# Mutating an antibody Fv against an HTH cro/C1-type domain

The most distinctive residue of this site was a loop lysine, surrounded in the starting model by side chains from both antibody chains. It belonged to the target, an HTH cro/C1-type domain-containing protein.

Target sequence: MKNNIHEQRKQMKLSQAELADLTQVTRQTINAIENNKYDPSLDLAFSIAHILKTPIEKLFIWEEPQND

Starting Fv: VH: QVQLVQSGAEVKKPGASVKVSCKASGYTFTDYSMNWVRQAPRQGLEWMGMIQPKDGYTRYAQKFKDRVTMTRDTSTSTVYMELSSLRSEDTAVYYCAREEYITEDWQTMIYWGQGTLVTVSS VL: DIVMTQTPLSLSVTPGQPASISCRSSESLYEPGYGNDLYWYLHKPGQPPQLLIYLASNRASGVPDRFSGSGSGTDFTLKISRVEAEDVGVYYCMQDLKVPFTFGGGTKVEIK

Every structure and outcome here came from a computed view of the interface, and none from the bench. Numbering is sequential along each chain rather than by an antibody scheme. Binder residues carry VH or VL, and the rest are the target's.

That lysine, Lys13, formed a salt bridge with VH Glu99 and lay against VH Met50, VH Arg59, VL Val99 and VL Phe101. Nearby, CDR-H3 and CDR-L1 covered the helix bearing His6, Glu7, Arg9, Lys10 and Gln11. Each trial was built on the best design so far, called the parent.

## 1. VH R59D and VL V99W

Predicted binding after VH R59D and VL V99W was much weaker, so the parent stayed. VH Arg59 had hydrogen-bonded to the Lys13 backbone and paired with Glu18, while VL Val99 rested against Lys13. The mutant could not be placed reliably. Aspartate might repel Glu18 and tryptophan might crowd Lys13, but the two effects were not separated.

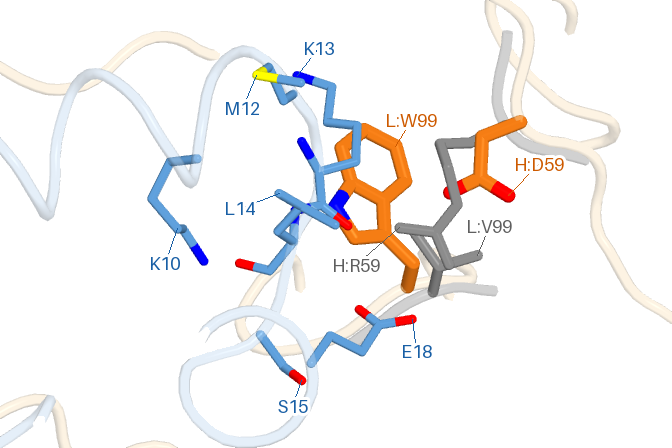
VL V99W and VH R59D overlaid on the parent's pose near Lys13 and Glu18, with old side chains gray, new ones orange and target residues blue. Throughout, dashed lines are the polar contacts of just the one model drawn; some don't hold up in repeat predictions, and the text doesn't count them.

## 2. VH S33N and VL L97F

For VH S33N with VL L97F, the predicted result was a gain in binding over the parent, and both were kept. VH Ser33 had only grazed Gln11, whereas the longer asparagine hydrogen-bonded to its backbone. VL position 97 traded a faint contact with Lys10 for one with Ser15. The new hydrogen bond was a plausible contributor, though neither mutation was tried alone.

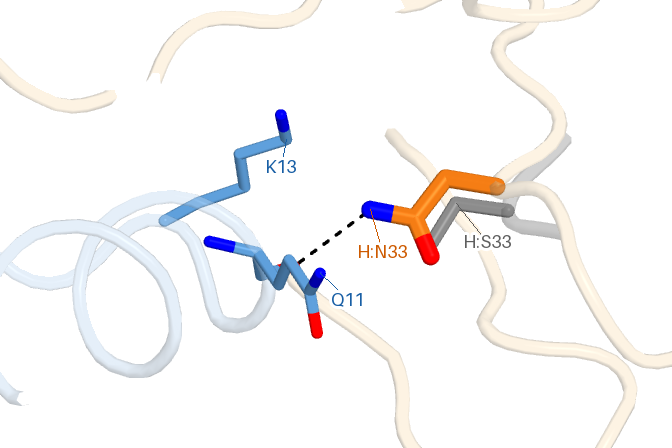
VH S33N beside target Gln11 and Lys13.

## 3. VH R59I and VL V99M

Honestly, the VH R59I, VL V99M mutant looked like a big step backward in the prediction, and it was dropped. No convincing complex emerged. Isoleucine cannot reproduce arginine's bonds to Glu18 and the Lys13 backbone, so losing them may have hurt even without an added negative charge. Methionine could also have disturbed the packing of VL position 99 on Lys13.

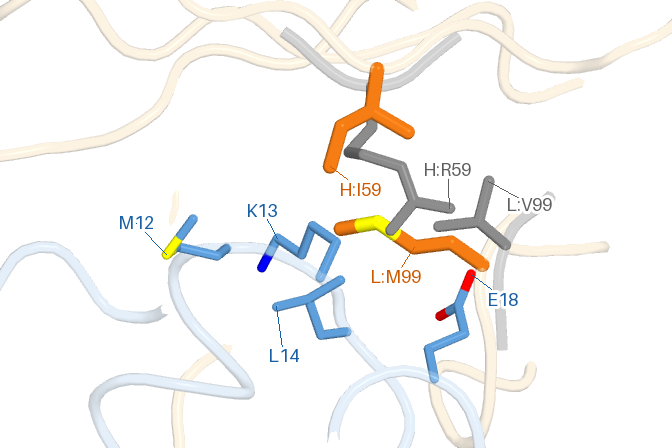
VH R59I and VL V99M overlaid on the parent's pose near Lys13 and Glu18.

## 4. VH Y57R and VL D96K

What VH Y57R and VL D96K did to predicted binding was reduce it sharply, and neither was kept. VH Tyr57 had packed against Met12 and bonded to its backbone, and the VL Asp96 backbone had bonded to Lys10. The variant had no dependable pose. Extra positive charge probably suited this lysine-rich surface poorly.

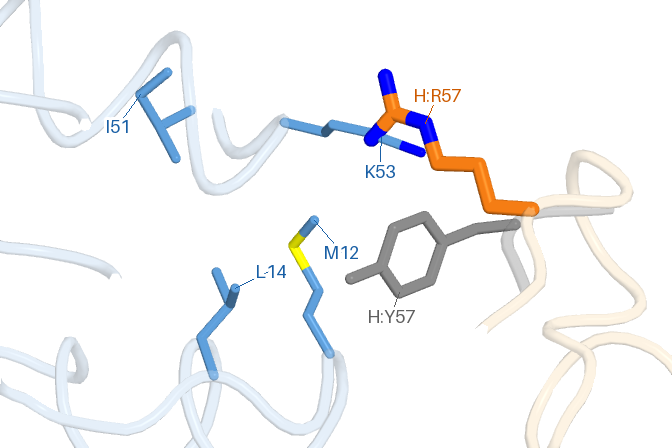
VH Y57R on the parent's pose, with Met12, Leu14, Ile51 and Lys53.

## 5. VH E99D, VH W106F and VL Y34I

Computed binding after VH E99D, VH W106F and VL Y34I was far weaker, leaving the parent in place. VH Glu99 had paired with Lys13, VH Trp106 had covered His6 and Lys10, and VL Tyr34 had lain across His6, Glu34 and Asn35. All three replacements were smaller and may have fallen short of their partners, but there was no trustworthy pose to check.

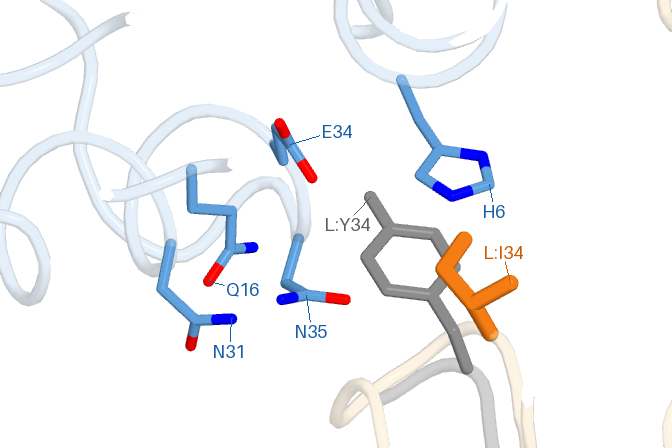
VL Y34I with target His6, Glu34 and Asn35.

## 6. VH M50G, VL E31D and VL D96Y

For VH M50G, VL E31D and VL D96Y, the modelled result was a heavy loss of binding, and the set was discarded. In the parent, VH Met50 supported Lys13, VL Glu31 bridged Arg9 and Lys10, and VL Asp96 bonded to Lys10 through its backbone. The mutant's placement was uncertain. Lost packing, a shorter acid or a bulky ring near the lysines could each have contributed.

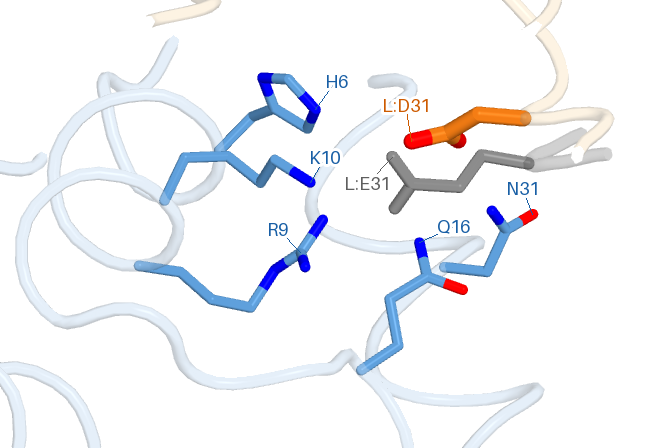
VL E31D superimposed on the parent's pose near His6, Arg9 and Lys10.

## 7. VH D105K, VL G33A and VL Y34F

The VH D105K, VL G33A, VL Y34F mutant honestly looked like a large predicted setback, so the parent stood. VH Lys105 packed against Glu7, where aspartate had put two negative charges close together. VL Ala33 brushed Asn35 as glycine had. VL Phe34 kept the ring's packing but lost the hydrogen bond to Glu34, while VL Glu31 gained one to His6. These contacts did not explain so large a loss.

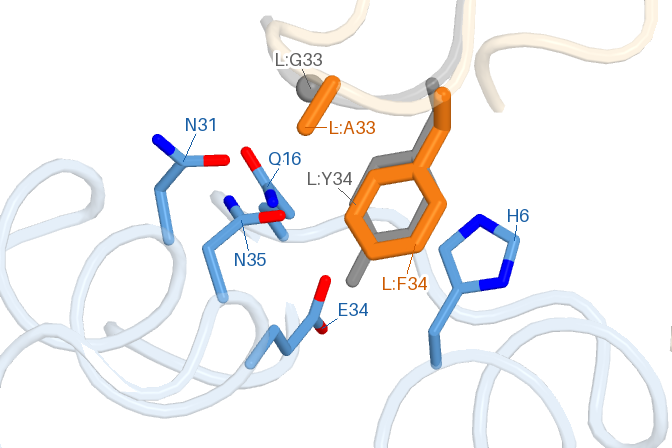
VL Y34F and VL G33A near target His6, Glu34 and Asn35.

## 8. VH Y57V and VL E31R

What VH Y57V and VL E31R did to expected binding was cut it severely, and both were rejected. No reliable arrangement was found. Arginine replaced the acid that had paired with Arg9 and Lys10, probably turning attraction into repulsion. Valine also lacked the reach and hydroxyl that tyrosine had offered Met12.

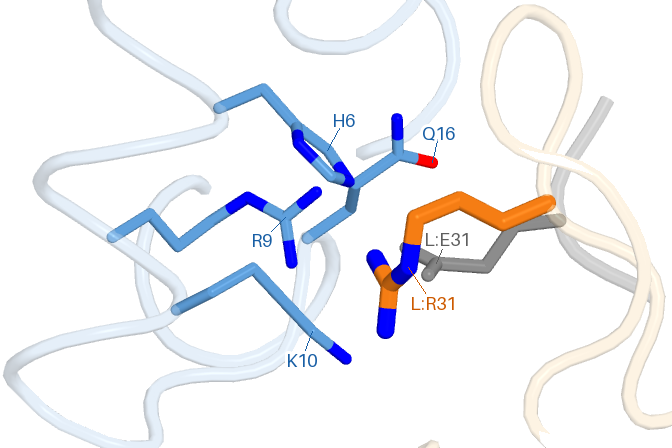
VL E31R placed on the parent's pose beside Arg9 and Lys10.

## 9. VH N33R and VH Y101R

Predicted binding after VH N33R and VH Y101R was much weaker, and the parent was retained. VH Arg101 formed a salt bridge with Glu7, replacing tyrosine's hydrogen bonds to Glu7 and Gln11. VH Arg33 merely packed against Gln11, and VH Gln52 lost its bond to that backbone too. One new charge pair apparently could not replace the hydrogen-bond network around Gln11.

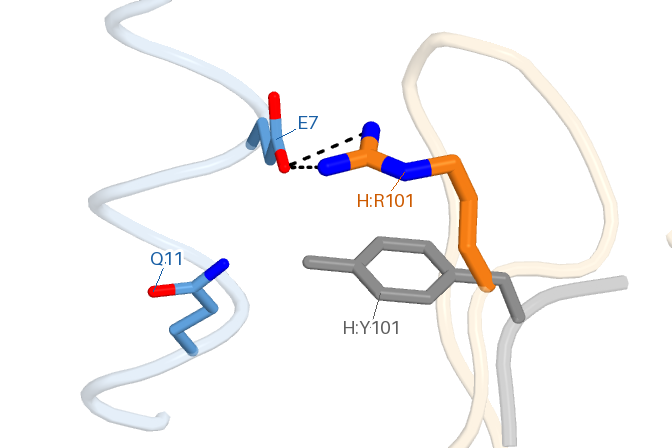
VH Y101R with target Glu7 and Gln11.

## 10. VH R59Y and VH E104Y

For VH R59Y with VH E104Y, the computed result was a major loss of binding, so neither went forward. The complex could not be modelled with confidence. VH Glu104 had made no consistent target contact, so suspicion fell on removing arginine's links to Lys13 and Glu18, although an effect on the shape of CDR-H3 remained possible.

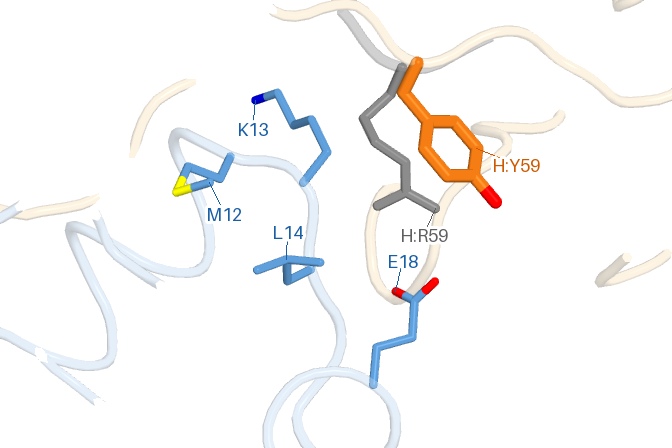
VH R59Y overlaid on the parent's pose near Met12, Lys13 and Glu18.

## 11. VH D105G and VH W106Y

Honestly, the VH D105G, VH W106Y mutant looked like an improvement in the model, and it became the parent. Glycine removed the acid beside Glu7 and only skimmed the helix. VH Tyr106 gave up tryptophan's packing on Lys10 but stayed against His6 and hydrogen-bonded to it. VL Tyr34 also gained a bond to the Glu34 backbone. Relieved repulsion and the new polar contacts may both have helped.

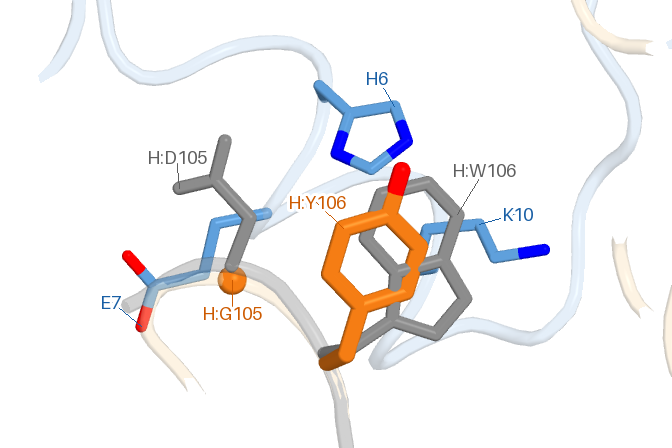
VH W106Y and VH D105G beside His6, Glu7 and Lys10.

## 12. VH Q107F, VL Y30L and VL Y34F

What VH Q107F, VL Y30L and VL Y34F did to predicted binding was improve it, and all three were carried forward. VH Phe107 lay against Glu7 and Gln11, where glutamine had scarcely reached Gln11, plausibly burying more of the helix. VL position 30 had no lasting contact either way. VL Phe34 lost its hydrogen bond but kept its packing. Having also appeared in trial 7, VL Y34F was evidently tolerable in at least some company.

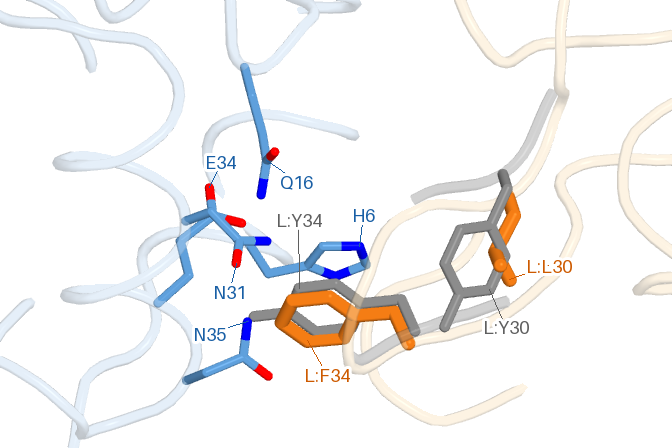
VL Y34F and VL Y30L with target His6, Glu34 and Asn35.

## 13. VH E104L, VH F107Y and VL F101L

Modelled binding after VH E104L, VH F107Y and VL F101L was stronger, making this the new parent. VH Tyr107 kept the ring's packing and added a hydrogen bond to Glu7. VH Leu104 bonded to His6 through its backbone, suggesting a shift in the loop. VL Leu101 drew back from Lys13, while VL Asp96 gained packing and a salt bridge there, perhaps using the freed space. VL Glu31 lost its bridge to Lys10, and no single mutation could be credited.

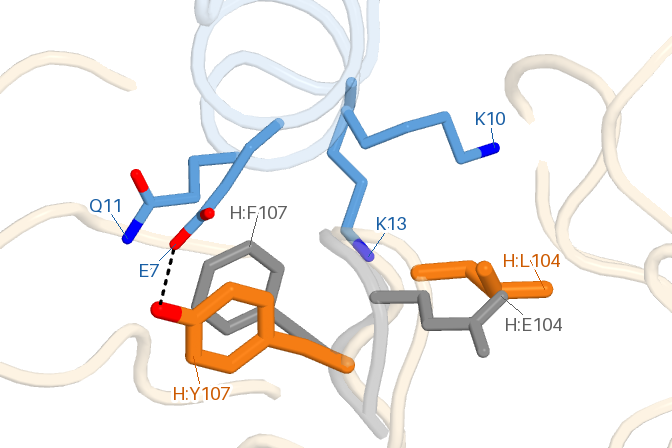
VH F107Y and VH E104L with Glu7, Lys10, Gln11 and Lys13.

## 14. VH G105Y and VL G33E

For VH G105Y with VL G33E, the prediction was a steep loss of binding, and the pair was set aside. The tyrosine only grazed His6 and Glu7, while the glutamate packed against Asn35. Backbone bonds from VH Leu104 to His6 and VL Pro32 to Asn35 disappeared, as did VL Phe34's packing on Asn35. Replacing the glycines may have distorted both loops, outweighing new bonds to Gln11 and Lys10.

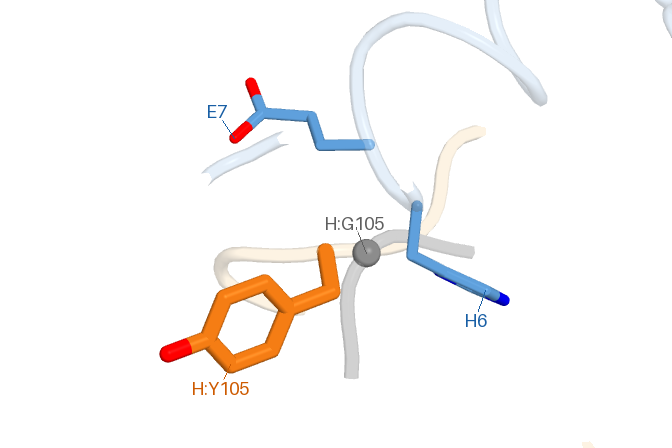
VH G105Y near target His6 and Glu7.

## 15. VH R59E, VL G33A and VL D37I

Frankly, the VH R59E, VL G33A, VL D37I mutant looked like a long step backward in predicted binding, and it was not kept. It had no credible pose. Glutamate replaced Glu18's positive partner, isoleucine removed an acid paired with Lys10, and alanine added bulk near Asn35. Broken charge pairing was a likely explanation.

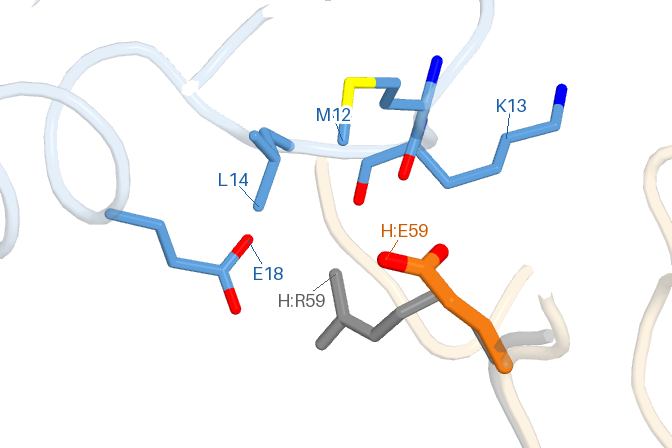
VH R59E superimposed on the parent's pose near Lys13 and Glu18.

## 16. VH Y106T, VL F97S and VL V99M

What VH Y106T, VL F97S and VL V99M did to computed binding was reduce it greatly, so the parent remained. VH Tyr106 had by now packed against His6 and Lys10, whereas threonine made no stable contact, a plausible cost despite gains elsewhere. VL Ser97 stayed peripheral. VL Met99 still lay against Lys13, though VL Asp96 lost its packing there. Methionine thus permitted a pose here, hinting that VH R59I was the greater problem in trial 3.

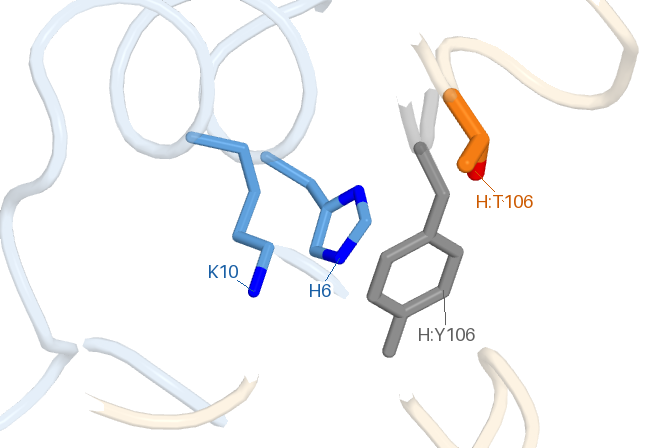
VH Y106T with target His6 and Lys10.

## 17. VH N33D and VH Y57N

Expected binding after VH N33D and VH Y57N was far weaker, and both were dropped. VH Asp33 lost the bond to the Gln11 backbone, perhaps because aspartate lacks asparagine's donor group. VH Asn57 let go of Met12, and the salt bridge between VH Asp55 and Lys53 vanished. New bonds from VH Arg59 to Met12 and VH Tyr107 to Gln11 apparently did not compensate.

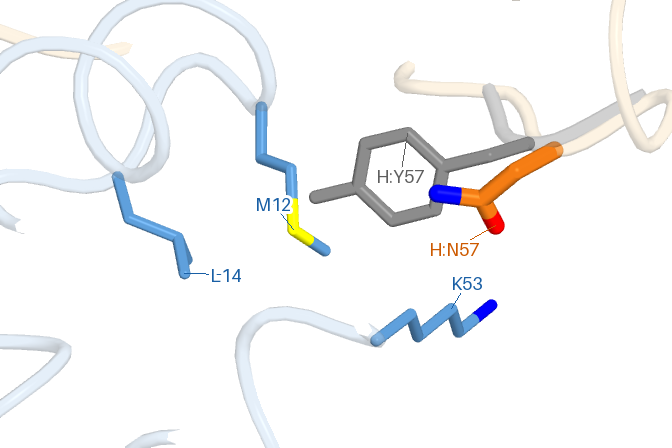
VH Y57N near Met12, Leu14 and Lys53.

## 18. VH G105A and VH Y106F

For VH G105A with VH Y106F, the predicted result was a loss of binding relative to the parent, which was kept. Alanine brushed only His6, and phenylalanine held His6 but left Lys10. The VH Leu104 backbone bond to His6 and VL Asp96's packing on Lys13 also went. Even these conservative changes seemed to reposition CDR-H3.

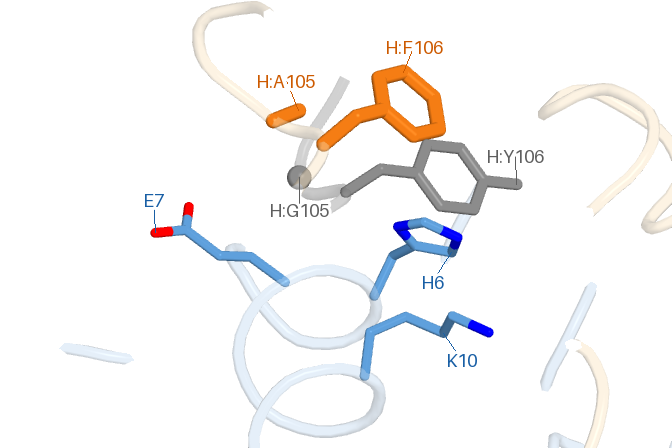
VH Y106F and VH G105A beside His6, Glu7 and Lys10.

## The best design and what the target favored

The design from trial 13 was best overall, with a confidently modelled interface and far better predicted binding than the start. It carried S33N, E104L, D105G, W106Y and Q107Y in VH, and Y30L, Y34F, L97F and F101L in VL.

Final Fv: VH: QVQLVQSGAEVKKPGASVKVSCKASGYTFTDYNMNWVRQAPRQGLEWMGMIQPKDGYTRYAQKFKDRVTMTRDTSTSTVYMELSSLRSEDTAVYYCAREEYITLGYYTMIYWGQGTLVTVSS VL: DIVMTQTPLSLSVTPGQPASISCRSSESLLEPGFGNDLYWYLHKPGQPPQLLIYLASNRASGVPDRFSGSGSGTDFTLKISRVEAEDVGVYYCMQDFKVPLTFGGGTKVEIK

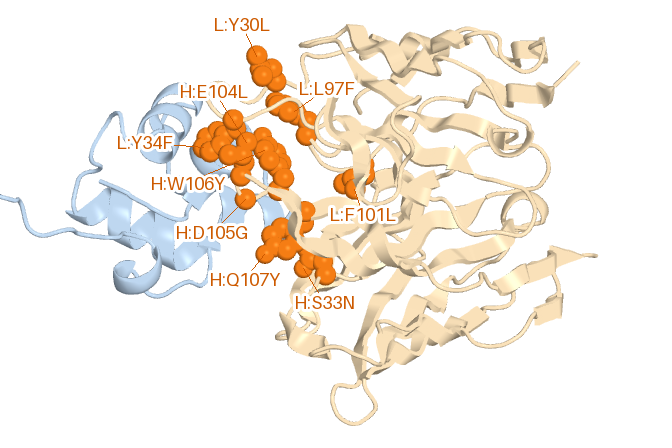
The whole final complex, with the target pale blue, the binder pale orange and side chains that differ from the start as orange spheres.

Because mutations always came in groups, preferences for single positions remained inferences. The predictions favored matched charges: acids at VH 99 and VL 96 for Lys13, VL 37 for Lys10, VL 31 for Arg9 and VH 55 for Lys53. Glu18 was paired with VH Arg59, and every variant replacing that arginine fared much worse.

They also favored neutral amides at VH 33 and VH 52 for the Gln11 backbone, and tyrosines at VH 57 for Met12, VH 106 for His6 and Lys10, and VH 107 for Glu7 and Gln11. VL 34 suited an aromatic ring, with the hydroxyl dispensable, while nonpolar VH Met50 and VL Val99 flanked Lys13. Glycine did best at VH 105 and VL 33.

The predictions disfavored reversing the paired charges, swapping the rings at VH 57, VH 106 or VL 34 for small side chains, filling those glycine positions, and trading the Gln11 hydrogen bonds for a lone salt bridge.